Tuning an antibody against an Amycolatopsis excisionase family protein

The starting design is an antibody Fv whose heavy and light chains sit across helices and adjoining loops of its target, an excisionase family DNA binding protein from Amycolatopsis. Every structure and binding effect described here is predicted by computer, not measured.

Target sequence: MRIATRAGRPAHYTISQAASMLGVGEPRIHRAIRLGTLRAERRNGRLVIPAPALIKLLGRPMVGGAG

Starting design: VH: EVQLQQSGAELVKPGASVKLSCTASGFTITDYVIHWVKQRPEKGLEWIGRIDPESGEIKYDPKFQDKATITADTSSNTAYLQLSSLTSEDTAVYYCAGQKLVPMNYWGQGTTLTVSS VL: DIQMTQSPASLSASVGETVTITCRASGNIYGNLAWYQQKQGKSPQLLVYNAARLADGVPSRFSGSGSGTQYSLKINSLQPEDFGSYYCQHYNSQSWTFGGGTKLEIK

Numbering runs sequentially along each chain, and antibody residues are marked heavy or light. The heavy chain sets acidic side chains against target Arg28, Arg31 and Arg34, while its CDR-H3 reaches target Gly23 and Leu57. The light chain covers target Ala19 to Met21 and Leu58 to Arg60.

What does light Asn32Ser do in CDR-L1? It comes out behind the starting design in the prediction. The asparagine hydrogen bonds to the backbone of target Ser20 and rests against Met21. The shorter serine bonds to the Met21 backbone instead, and the pose shifts, suggesting that asparagine's reach helps position the antibody.

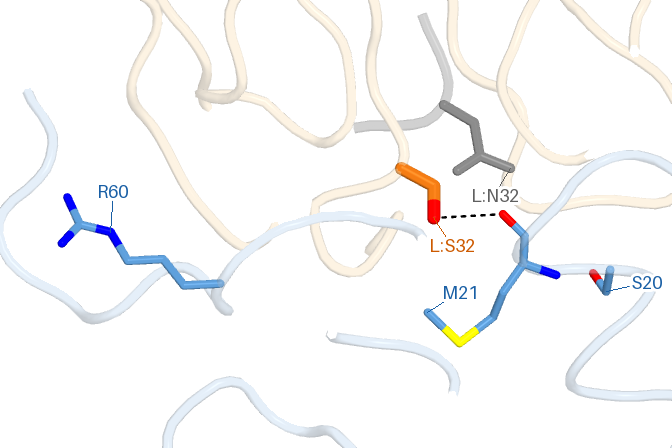
Light Asn32Ser beside target Ser20, Met21 and Arg60, with the old side chain gray, the new one orange and target residues blue. Only one of the repeated predictions is pictured each time, with dashes for its possible hydrogen bonds; the discussion ignores those that don't recur across predictions.

How does light Tyr30Met fare in the same loop? It scores about level with the start, which stays in place. The tyrosine only grazes target Arg60 and methionine finds no lasting contact, so there seems little to lose here, although heavy Asp52 stops packing against target Arg28.

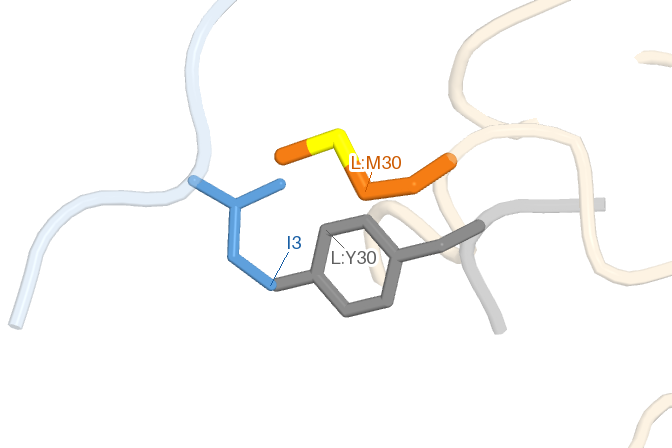
Light Tyr30Met with target Ile3.

What about heavy Val33Gln in CDR-H1? It outperforms the start in silico and becomes the best design so far. Valine lies against target Arg28. Glutamine keeps that contact, reaches target Val24 and hydrogen bonds to the backbone of Gly25. Elsewhere, heavy Leu101 picks up target Leu22, while packing is lost between heavy Asp52 and target Arg28 and between light Asn32 and target Met21. A longer, flexible amide plausibly suits the exposed backbone of this target loop.

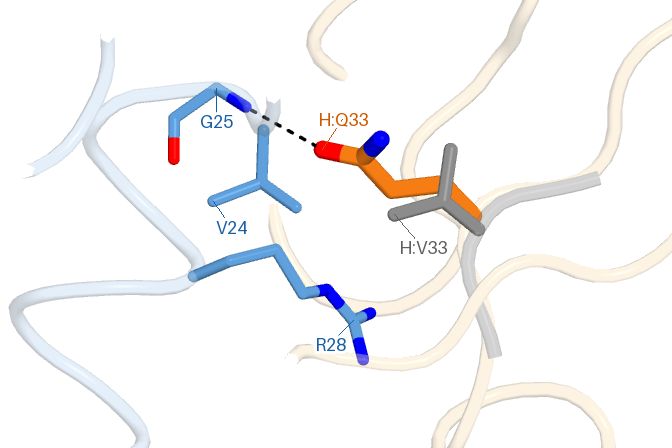
Heavy Val33Gln with target Val24, Gly25 and Arg28.

With that glutamine carried forward, what follows from heavy Asp52Glu in CDR-H2? The mutation is computed to be strongly unfavorable. Aspartate forms a salt bridge with target Arg28, whereas the glutamate variant cannot be placed reliably on the target. Since the charge is unchanged, the extra length is the likely problem.

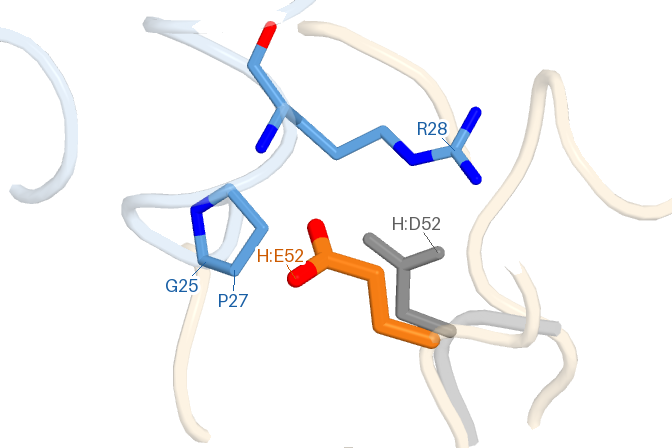
Heavy Asp52Glu laid onto the earlier design's pose, with target Gly25, Pro27 and Arg28.

How does the same loop take heavy Glu54Asp? The prediction hardly moves, and glutamate stays. Either acid lies against target Arg31 and forms salt bridges with Arg31 and Arg34, though the variant loses the backbone hydrogen bond from heavy Tyr32 to target Arg28. These flexible arginines can apparently meet an acid of either length.

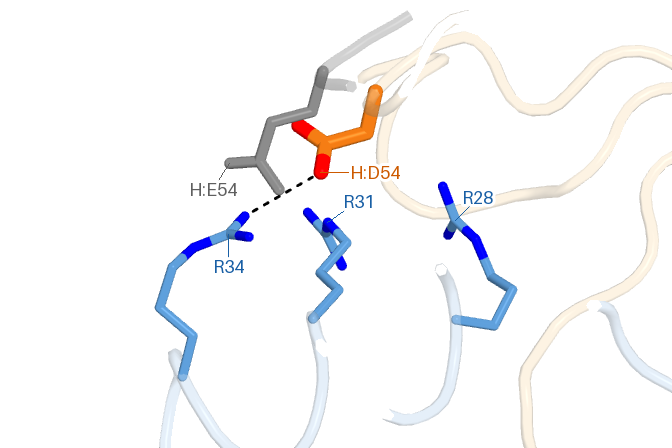
Heavy Glu54Asp with target Arg28, Arg31 and Arg34.

What happens with light Asn92Tyr in CDR-L3? It scores below the best design so far. Asparagine merely brushes target Ser20, Gly23 and Val24, while tyrosine presses on Ser20 and Met21, and the pose shifts. Light Tyr30 gains contact with target Met21, and light Arg53 bonds to the target Gly59 backbone. However, light Asn32 loses its hydrogen bond to target Ser20, and light Ser93 leaves target Ala19. The ring may displace more useful contacts than it creates.

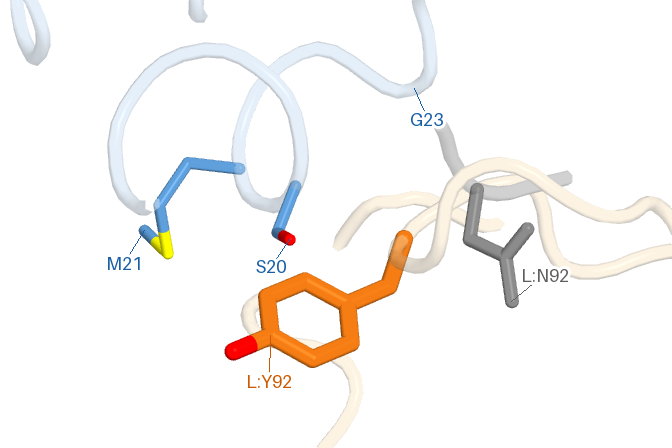
Light Asn92Tyr with target Ser20, Met21 and Gly23.

Does light Gly31Asp in CDR-L1 make a difference? It comes out ahead in the prediction and joins heavy Gln33 in the best design so far. Neither glycine nor aspartate holds a steady contact with the target, so direct contacts do not explain the gain. Light Asn32 regains target Met21 and light Tyr91 settles against target Gly23, perhaps because replacing a flexible glycine steadies the loop.

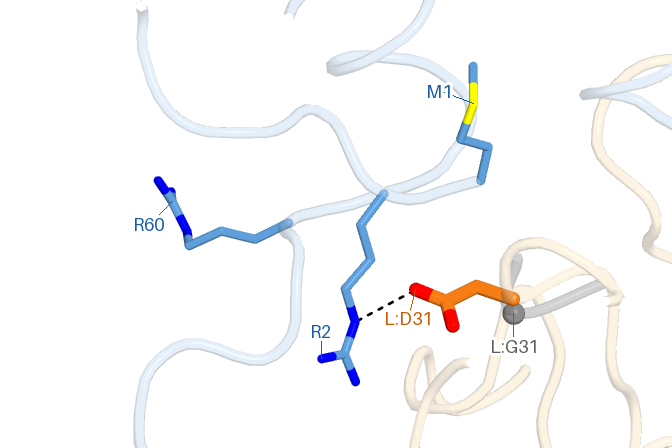
Light Gly31Asp with target Met1, Arg2 and Arg60.

Where does light Asn50Leu, in CDR-L2, leave the design? It is computed to be roughly neutral and is not kept. Leucine still rests on target Leu58 but cannot make asparagine's hydrogen bond to that residue's backbone. Light Arg53 now also leans on target Leu58, which may offset the loss.

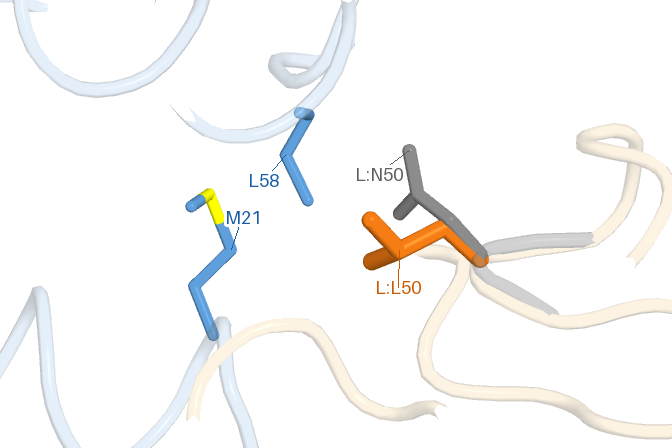
Light Asn50Leu with target Met21 and Leu58, the old binder laid onto the new pose.

What comes of light Tyr91Pro in CDR-L3? It underperforms in silico. Tyrosine covers target Leu22 and Gly23, while proline scarcely reaches Gly23. Light Asn32 loses its hold on target Ser20 and Met21, and light Ala52 parts from target Met62. A new salt bridge between light Asp31 and target Arg60 apparently cannot make up for the missing ring and the disturbed neighbors.

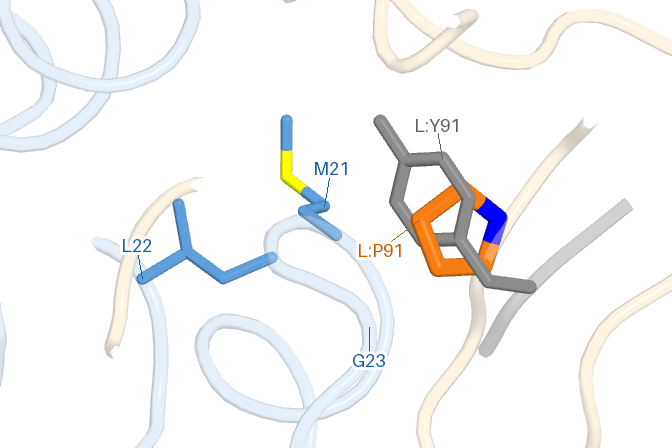
Light Tyr91Pro with target Met21, Leu22 and Gly23.

How does a round with heavy Gln99His in CDR-H3 turn out? The variant scores far below the best design so far. Glutamine hydrogen bonds to the backbone of target Gly23. Histidine bonds to the Leu22 backbone instead and lies against Gly23 and Val24. Meanwhile, heavy Val102 loses target Leu57 and light Ala52 loses target Met62. The rigid ring probably fits this turn less well than a slender amide does.

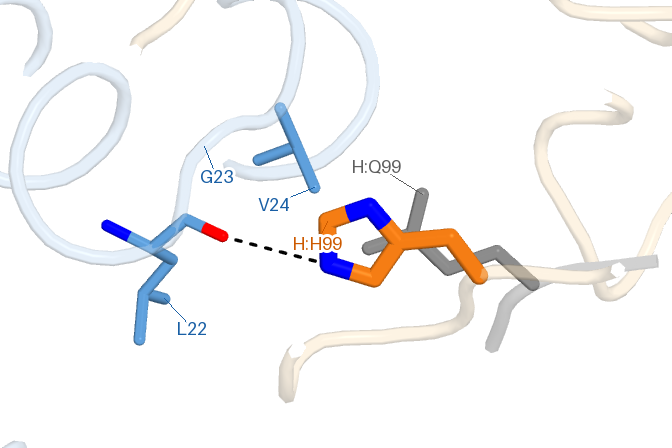
Heavy Gln99His with target Leu22, Gly23 and Val24.

Back in CDR-L1, what does light Tyr30Phe do? It is expected to make little difference, so tyrosine remains. In the current design, tyrosine rests on target Met1, while phenylalanine has no stable partner. Light Arg53 gains a bond to the target Gly59 backbone, and light Ala52 loses target Met62. As with methionine earlier, the result suggests that this side chain contributes little.

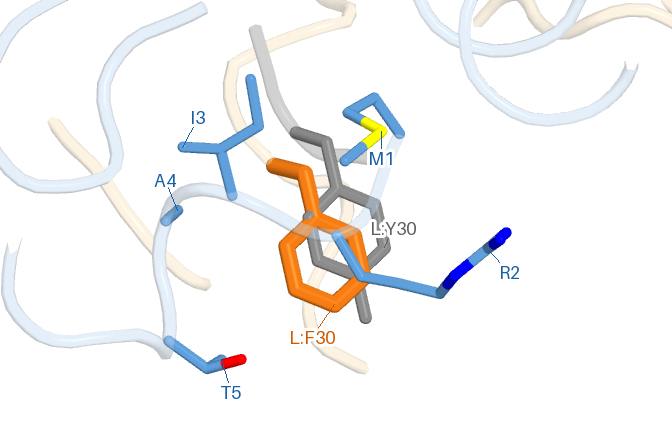
Light Tyr30Phe with target Met1, Arg2, Ile3, Ala4 and Thr5.

And light Asn32Asp, in the same loop? This mutation is expected to hurt badly. Asparagine bonds to the target Ser20 backbone and contacts Met21, but the aspartate variant yields no trustworthy pose. Aspartate has a similar shape, yet it is charged and cannot donate a hydrogen bond to a backbone carbonyl. Together with the serine result, this suggests a need for a neutral donor of asparagine's length.

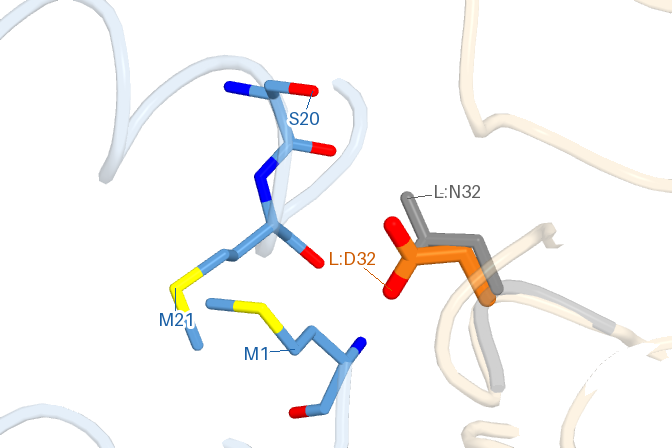
Light Asn32Asp laid onto the earlier design's pose, with target Met1, Ser20 and Met21.

What is the effect of light Ser93Thr in CDR-L3? It is computed to be unfavorable. Serine sits against target Ala19, and threonine extends that contact to Ser20 and Val24. Heavy Thr30 and Glu54 gain contacts with target Arg31, but heavy Tyr32 loses its bond to target Arg28, and light Asn32 and Ala52 lose target Met21 and Met62, respectively. The added methyl group may unsettle the wider fit.

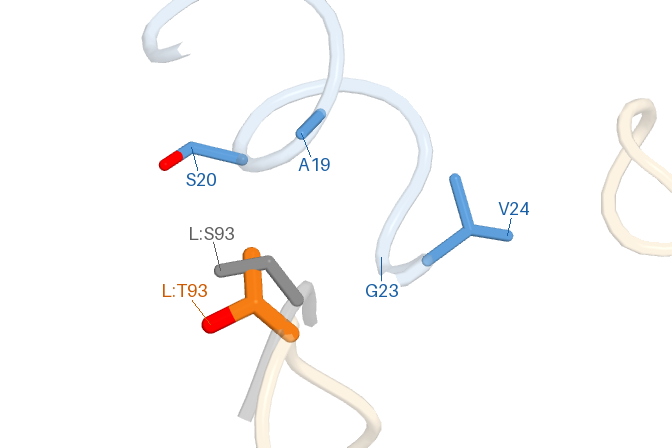
Light Ser93Thr with target Ala19, Ser20, Gly23 and Val24.

How does heavy Thr30Ile in CDR-H1 compare? It comes out about even and is not adopted. Both residues hydrogen bond to target Arg28 through their own backbone, which probably explains the tolerance. Light Asn32 and Ala52 again lose their methionine contacts on the target, here without evident cost.

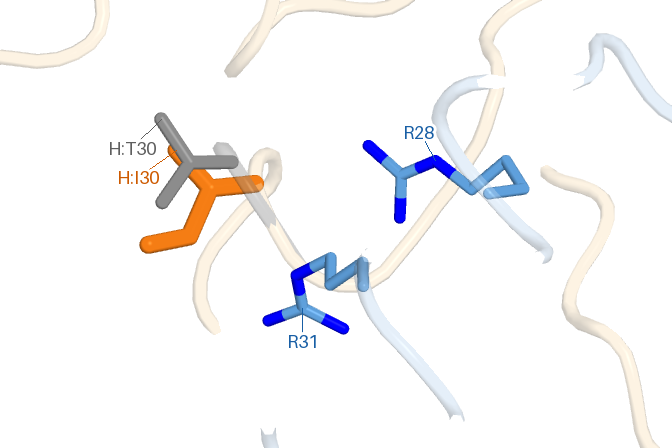
Heavy Thr30Ile with target Arg28 and Arg31.

What does heavy Gln33His bring to CDR-H1? It falls far behind in the prediction, so glutamine stays. Histidine keeps the packing against target Val24 and Arg28 and the bond to the Gly25 backbone. Heavy Glu54 even gains a salt bridge to target Arg28 and packing against Arg31, while light Ala52 loses target Met62. These contacts do not explain so large a drop.

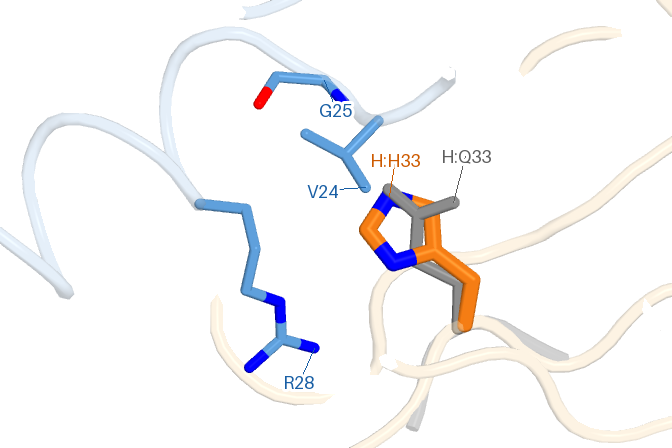
Heavy Gln33His with target Val24, Gly25 and Arg28, the old binder laid onto the new pose.

The best design overall carries heavy Val33Gln and light Gly31Asp. It outperforms the start in silico, and its interface is predicted with moderate confidence.

Final design: VH: EVQLQQSGAELVKPGASVKLSCTASGFTITDYQIHWVKQRPEKGLEWIGRIDPESGEIKYDPKFQDKATITADTSSNTAYLQLSSLTSEDTAVYYCAGQKLVPMNYWGQGTTLTVSS VL: DIQMTQSPASLSASVGETVTITCRASGNIYDNLAWYQQKQGKSPQLLVYNAARLADGVPSRFSGSGSGTQYSLKINSLQPEDFGSYYCQHYNSQSWTFGGGTKLEIK

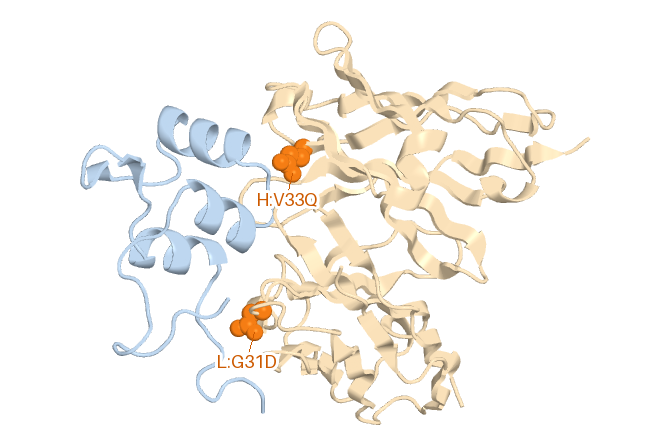
The whole final complex, with the target pale blue, the binder pale orange, and heavy Gln33 and light Asp31 as orange spheres.

Against this target, the predictions favor neutral amides facing the backbone from Ser20 to Gly25: asparagine at light 32 and glutamine at heavy 33 and 99. They also favor tyrosine at light 91 over target Leu22 and Gly23, and aspartate at light 31, whose benefit appears indirect. Acids meet the target's arginines, with aspartate preferred at heavy 52 and either acid serving at heavy 54. In the model, heavy Asp31 also pairs with target Arg31, and heavy Leu101 and Val102 cover target Leu57, though no round tests them.

Heavy 30, light 30 and light 50 tolerate the replacements tried. The predictions disfavor histidine at heavy 33 or 99, a longer acid at heavy 52, serine or aspartate at light 32, proline at light 91, and added bulk at light 92 or 93, even where the new side chain touches more of the target.